# Reworking an antibody against T cell receptor beta variable 16

The starting design is an antibody Fv modelled against human T cell receptor beta variable 16.

Target: EEVAQTPKHLVRGEGQKAKLYCAPIKGHSYVFWYQQVLKNEFKFLISFQNENVFDETGMPKERFSAKCLPNSPCSLEIQATKLEDSAVYFCASSQ

Starting design: VH: QVQLQQSGAELAKPGASVNLSCKASGYNLFISPIHWVKQRPGQGLEWIGYIHAILGKTSYNQQFKDKATLTADKSSSTAYMQLSRLTYEDSSVYYCARRDNTRGTNDQFMGVWGTGTTVTVSS VL: DVLMTQIPLSLPVSLGDQASISCRSSQNLLDSDGNNYLEWYLQKPGQSPKLLIYKGSNRASGVPDRFSGSGSGTDFTLKISRVEAEDLGVYYCFQRLHSPYTFGSGTKLEIK

Structure prediction before any mutation:
């Protein structure tokens, strides 16, 4: 089983919307979103199995949303970004 | 509180190797690193390192880099630590631990612990 | 490596007493994000460690409010307002800002 990671996305908390995309490798059914909080620490946000949320225990209660649609990249969206949202974000996919 | 399941006690001779296991449930438990911690009898705790099975990352305390090898098998939801070239100083209880990822507790770095595995190195 | 110094090493108490445990770090644990990467753990006899306090002052899930953490940077304190029998064991501070992550030497809380 192989895990693939997407390019990292830098978000700056400047009050505007940030929308990030992730295209999992063909054949991968799981997608995981992470926030990098330290050089070697990755805070889990949300995971999907195909289009369905698998685990959302890491998602902030407000302003964050995510979705995966058929034939579209998965997305993570942060409304009205705040300074505390400033971080590097990325997703990983696996079979 | 939920605890991680760890393999049973090990008795080994100096120079041998042992393989310790720590079971985690599915992707929910592997979404965060599995940490390993050593505790010698009557002594404090030492962080050995972690493995992040989903991201394919490992990190080791340099003190243990040549002693411990961390691996994971996602299909069986099991993390492993191999201890090699055992000496009497490796006699200890070894714990695995991970972050508690439930809402409101996602900042609890090692909020879930295993039951510990005792390794005894003896001639 | 970051040295974590705990005082006292042994703390005999009577049930109902206040208890206070100090932890000093050889390096600053306050990151530029405004968080202290300092945790407190309790290990009861014969048990695995249990997380009590994270980020210096936040109680972990299920931890009674008689436990409180305070301090910042290099100096941290754990207080127990009314010690109960279930609080006995060894308390460890732990830093996770600087690799390798390190524990303090431990403070044994015991009945005098």
């Amino acid at each position: 089983e192989e895990v693939a990671q997407t390019p990292k996305h830098l978000v700056r908390g400047e009050g505007q919307k940030a929308k990030l995309y992730c295209a999992p490798i063909k054949g991968h059914s799981y997608v995981f979103w992470y926030q990098q909080v330290l050089k070697n620490e990755f805070k889990f946000l949300i995971s999907f199995q195909n289009e369905n949320v698998f685990d959302e225990t890491g998602m902030p209660k407000e302003r964050f949303s995510a979705k995966c649609l058929p034939n579209s990249p998965c997305s993570l969206e942060i409304q009205a970004t705040k300074l505390e949202d400033s971080a590097v974000y990325f997703c990983a996919s696996s079979q | 509180q939920v605890q991680l399941q760890q393999s049973g006690a090990e008795l080994a001779k100096p120079g041998a190797s042992v393989n310790l296991s720590c079971k985690a449930s599915g992707y929910n438990l592997f979404i965060s690193p599995i940490h390993w911690v050593k505790q010698r009898p009557g002594q404090g705790l030492e962080w050995i390192g972690y493995i992040h099975a989903i991201l394919g990352k490992t990190s080791y305390n340099q003190q243990f880099k040549d002693k411990a090898t961390l691996t994971a098998d996602k299909s069986s939801s099991t993390a492993y630590m191999q201890l090699s070239r055992l000496t009497y100083e490796d006699s200890s209880v070894y714990y695995c631990a991970r972050r508690d990822n439930t809402r409101g507790t996602n900042d609890q770095f090692m909020g879930v612990w295993g039951t510990g595995t005792t390794v005894t190195v003896s001639s | 490596d970051v040295l974590m110094t705990q005082i006292p090493l042994s703390l005999p108490v009577s049930l109902g007493d206040q208890a206070s445990i100090s932890c000093r770090s050889s390096q600053n644990l306050l990151d530029s994000d405004g968080n202290n990467y300092l945790e407190w753990y309790l290990q009861k006899p014969g048990q695995s460690p249990k997380l009590l306090i994270y980020k210096g002052s936040n109680r972990a899930s299920g931890v009674p409010d008689r436990f409180s953490g305070s301090g910042s940077g290099t100096d941290f304190t754990l207080k127990i307002s009314r010690v109960e029998a279930e609080d006995l064991g060894v308390y460890y501070c732990f830093q996770r800002l600087h690799s390798p992550y390190t524990f303090g030497s431990g403070t044994k809380l015991e009945i005098k």

Numbering runs sequentially along each chain, and antibody residues carry VH or VL. The CDR-H1 and CDR-H2 loops cover the target's aromatic residues F32, Y34, F42, F44 and F90, while CDR-H3 reaches target K43, E56 and T57. VL holds the target loop containing L38 and E41.

All structures and binding effects here come from computation, not experiment. Each candidate is built on the working design, the best so far, and compared with it.

## VH R103K + D107E + F109V, VL R96G

Does this set compromise binding?

Result: Yes, predicted binding is compromised, and the starting design stays.

Beforehand, VH R103 and VL R96 form salt bridges with target E56 and E41, VH D107 rests against target K43, and VH F109 has no stable contact. Glycine cannot keep a salt bridge, but the candidate has no reliable pose, so the cause remains open.

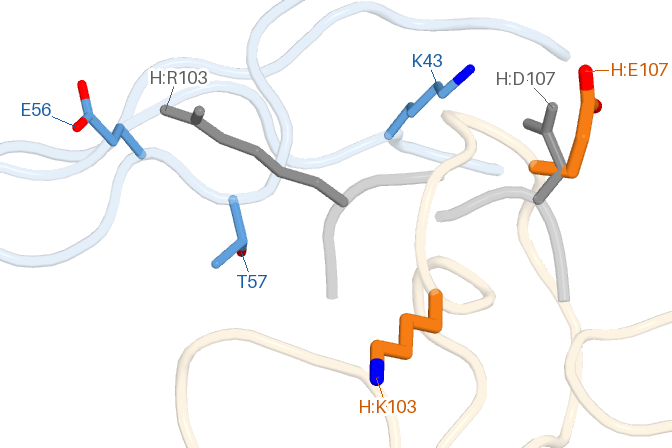
VH R103K + D107E overlaid on the earlier pose near target K43, E56 and T57, with old side chains gray, new ones orange and target residues blue. The close-ups each come from a single predicted structure, whose polar contacts are dashed; the text follows the consensus of the predictions, so the two can differ.

## VH S32Y

What is the net effect of this replacement?

Result: A predicted gain in binding, giving a new working design.

The CDR-H1 serine has no lasting contact. Tyrosine reaches target K43 and F44 and hydrogen-bonds to the F44 backbone, plausibly filling unused space. The pose shifts, and VH R103 leaves target T57.

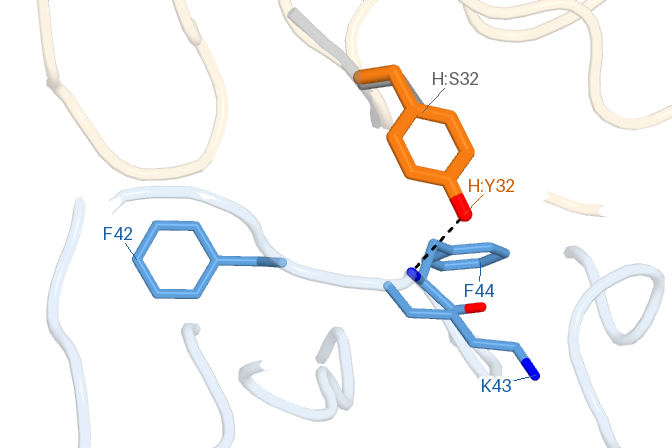
VH S32Y beside target F42, K43 and F44.

## VH I54L + N106W, VL R96H

Does this candidate match, exceed or fall short of the working design?

Result: It falls far short in predicted binding and is dropped.

In the working design, VH I54 lies against target F32 and Y34, VH N106 meets target K43, and VL R96 pairs with target E41. Tryptophan adds bulk and histidine is usually uncharged, but without a dependable pose neither can be blamed.

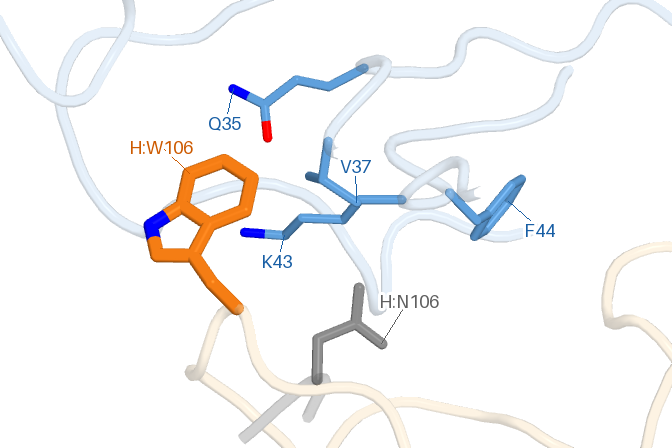
VH N106W overlaid on the earlier pose near target Q35, V37, K43 and F44.

## VH Y50L

Is this bad news for binding?

Result: Yes, predicted binding suffers, so tyrosine stays.

This CDR-H2 tyrosine only grazes target N40, and leucine makes no stable contact. VH D107 gains a salt bridge with target K43, but VL K55 also approaches that lysine, bringing like charges together. Repulsion or the missing ring may matter, though the contacts don't settle it.

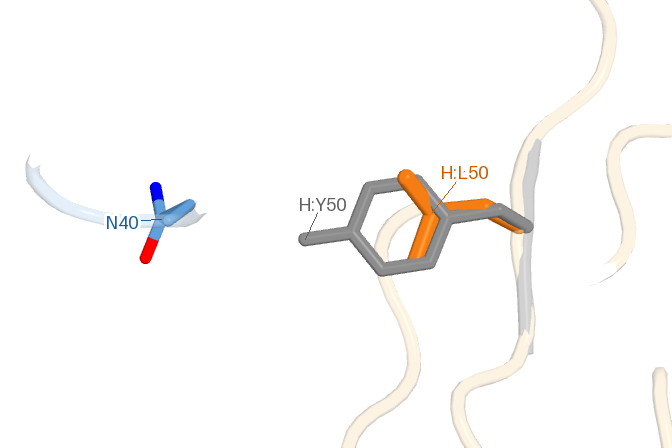
VH Y50L near target N40.

## VH H52L

What happens with leucine here?

Result: Binding is expected to improve, and this becomes the working design.

Histidine in CDR-H2 contacts target Y34, whereas leucine settles against F42, a plausible match for its nonpolar side chain. VH Y50 now hydrogen-bonds to target N40, and VH R99 meets target E41. The gain comes despite lost hydrogen bonds from VH Y32 to target F44 and from VH L55 to target Q5.

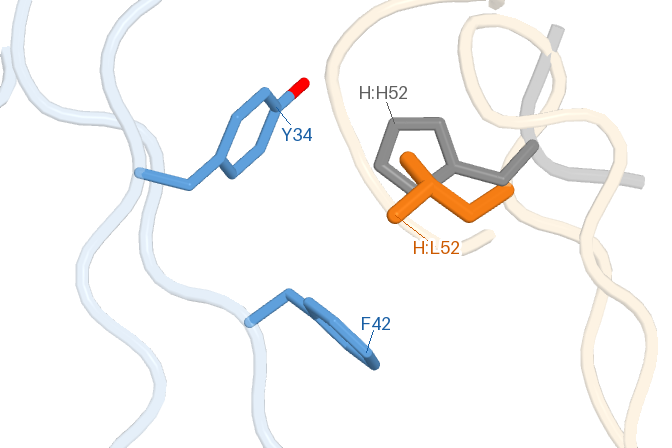
VH H52L with target Y34 and F42.

## VH I31Y + I54L + L55F + N106G

Would ordering this candidate give a better binder?

Result: No, a much worse one is predicted, and it is set aside.

VH F55 adds target Y34 and A92 to leucine's contacts, and VH L54 keeps isoleucine's partners. However, VH Y31 loses target F44, VH G106 scarcely reaches target K43, and VL L97 leaves target L38. Broader contact at one position doesn't ensure a better interface.

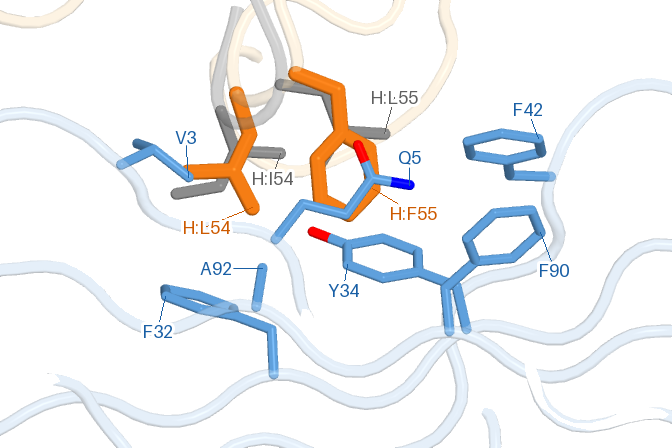
VH L55F + I54L among target V3, Q5, F32, Y34, F42, F90 and A92.

## VH P33Q

Does glutamine here compromise binding?

Result: No, predicted binding is about the same, and the working design stands.

The CDR-H1 proline brushes target F42, while glutamine hydrogen-bonds to the target backbone at N40 and F42. CDR-H3 gains hydrogen bonds to target K43, but VH D107 loses its salt bridge there and VH Y32 leaves target F44. These changes may cancel.

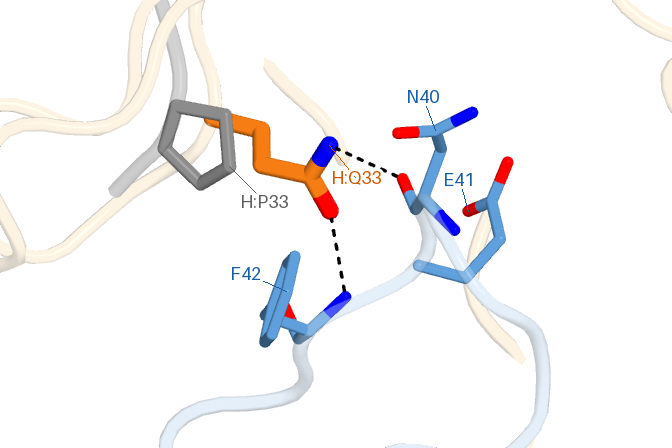
VH P33Q beside target N40, E41 and F42.

## VL L97F

What is the net effect of a ring here?

Result: Essentially none is predicted, so leucine stays for now.

Both side chains rest against target L38 from CDR-L3, suggesting that either hydrophobic shape serves. Elsewhere, VH R99 loses touch with target E41.

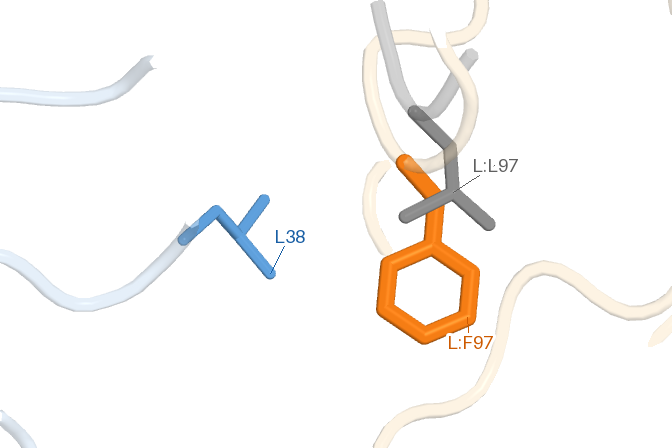
VL L97F next to target L38.

## VH N28T + P33Q + D100T, VL D31Y

Does this combination match, exceed or trail the working design?

Result: It exceeds it in predicted binding, and all four replacements carry forward.

In CDR-L1, aspartate hardly reaches target L38, while tyrosine lies against it, a more natural partner for leucine. VH Q33 again bonds to the target backbone at N40 and F42. VH positions 28 and 100 have no stable contact before or after, and VL K55 no longer crowds target K43. Since VH P33Q alone is neutral, its companions probably contribute.

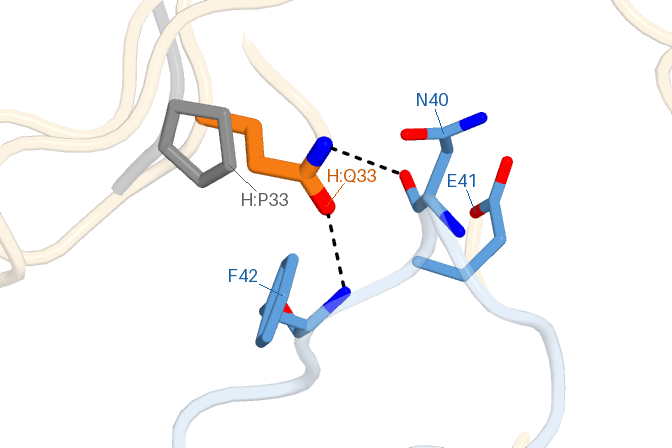
VH P33Q in this combination, with target N40, E41 and F42.

## VH R99Q + N101V, VL L97F

Is this trio bad news?

Result: No, predicted binding rises, and it becomes the working design.

In CDR-H3, VH R99 has by now formed a salt bridge with target E41, which glutamine trades for a hydrogen bond to the F42 backbone. VH V101 gives up asparagine's bond to the target F44 backbone but adds T57 to its contacts with K43 and G58. VL F97 stays on target L38. Its earlier neutrality points toward the VH pair, without separating them.

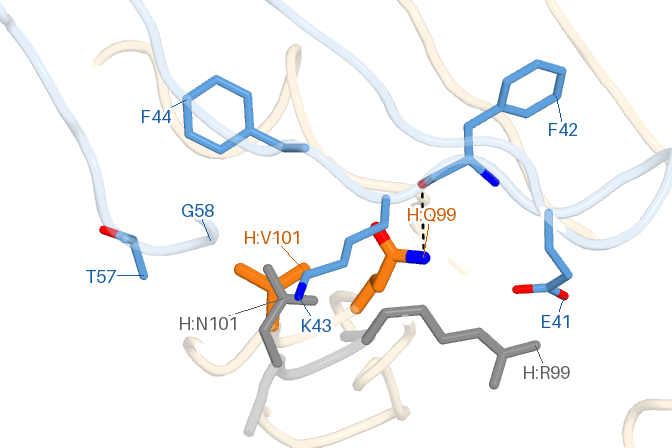
VH N101V + R99Q near target E41, F42, K43, F44, T57 and G58.

## VH T102V, VL D33L + A60Y

What happens with these more hydrophobic side chains?

Result: Binding is expected to stay about level, and none is kept.

VH V102 loses the backbone hydrogen bond that T102 makes with target K43. VL position 33 goes from skimming target V37 to contacting L83 and E84, possibly compensating. VL position 60 has no steady partner either way.

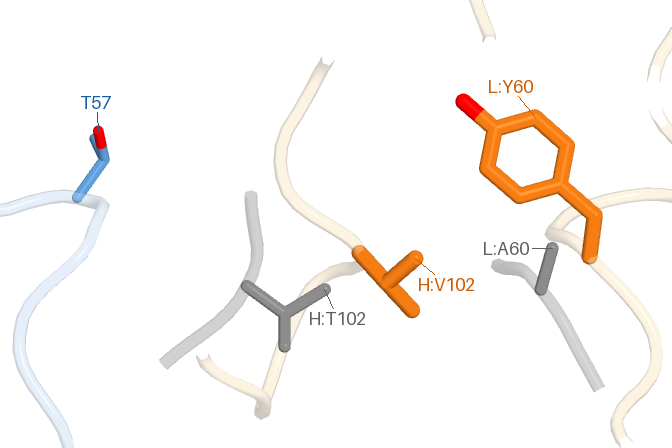
VH T102V and VL A60Y, shown with target T57.

## VH L52Y + G56D + F109Y

Would this be a better binder to order?

Result: No, it is predicted to be far worse and is discarded.

Of the original residues, only VH L52 has a stable contact, with target F42. Tyrosine might crowd that spot, or losing glycine might strain CDR-H2. No trustworthy pose emerges to test either idea.

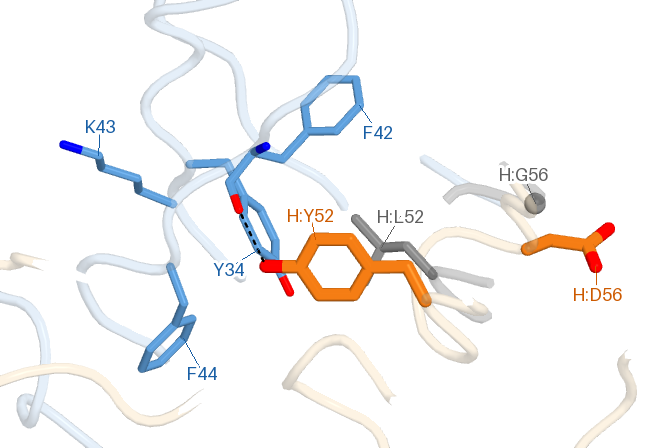
VH L52Y + G56D near target Y34, F42, K43 and F44.

## VH I31M + T102R, VL R96T

Do these replacements compromise binding?

Result: Yes, severely in the prediction, so the working design stays.

VH M31 keeps isoleucine's contacts and adds target D55. VH R102 loses the backbone bond to target K43, and VL T96 surrenders the salt bridge with target E41. That bridge is a reasonable suspect, since every candidate replacing VL R96 fares worse, although none replaces it alone.

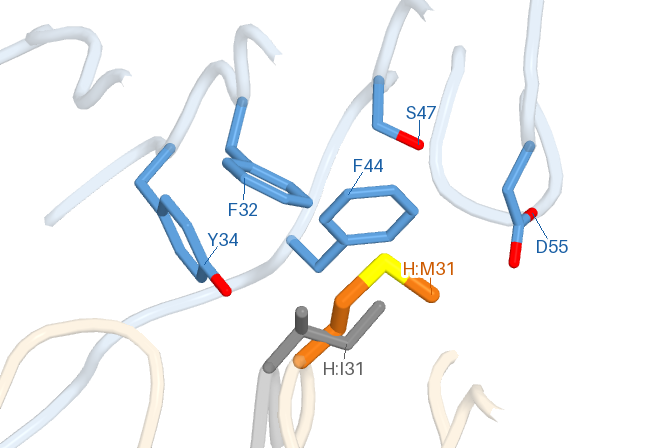
VH I31M among target F32, Y34, F44, S47 and D55.

## VL Y31G

What is the net effect of removing this side chain?

Result: A predicted loss in binding, so tyrosine is retained.

The ring covers target V37 and L38, and glycine holds neither. Although VH Y50 gains contact with target N40, this lone replacement suggests that covering the hydrophobic pair matters.

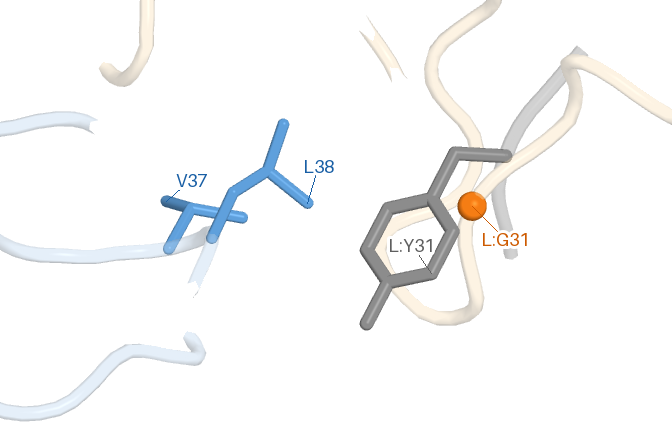
VL Y31G beside target V37 and L38.

## VH I31Y + Y32H + T105S

Does this candidate match, exceed or fall short of the working design?

Result: It exceeds it in predicted binding and is adopted.

VH Y31 keeps isoleucine's contacts with target F32, Y34 and F44, reaches F54 and hydrogen-bonds to D55. VH H32 stays against target F44. VH S105 remains beside target E84, adding hydrogen bonds to its backbone and to Q35. VH I31Y also appears in an earlier, much poorer candidate, so its value may depend on its neighbours.

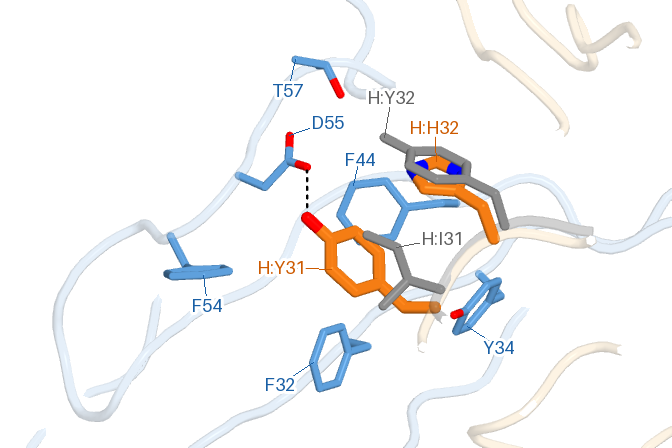
VH I31Y + Y32H with target F32, Y34, F44, F54, D55 and T57.

## What the target wants

That last candidate is the best overall, with a confidently modelled interface and far better predicted binding than the start.

Final design: VH: QVQLQQSGAELAKPGASVNLSCKASGYTLFYHQIHWVKQRPGQGLEWIGYILAILGKTSYNQQFKDKATLTADKSSSTAYMQLSRLTYEDSSVYYCARQTVTRGSNDQFMGVWGTGTTVTVSS VL: DVLMTQIPLSLPVSLGDQASISCRSSQNLLYSDGNNYLEWYLQKPGQSPKLLIYKGSNRASGVPDRFSGSGSGTDFTLKISRVEAEDLGVYYCFQRFHSPYTFGSGTKLEIK

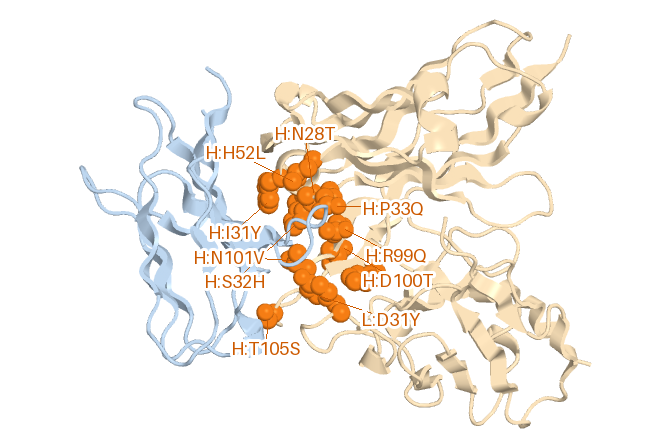
The final complex, with the target pale blue, the antibody pale orange and side chains that differ from the start as orange spheres.

The predictions favor nonpolar cover for the target's aromatic face. Rings at VH 31 and 32 meet target F44, while VH L52, I54 and L55 together cover F32, Y34, F42 and F90. Target V37 and L38 suit tyrosine at VL 31, with leucine or phenylalanine at VL 97 beside L38.

Polar partners complete the modelled interface: VH Y50 for target N40, glutamines at VH 33 and 99 for the F42 backbone and E41, and VL R96 for E41's charge. CDR-H3 holds target K43 through backbone bonds and VH V101, with serine at VH 105 reaching Q35 and E84.

The clearest things to avoid are the single replacements VH Y50L and VL Y31G. Replacing VL R96, VH I54 or VH N106 also looks risky in the predictions, though that evidence comes only from combinations.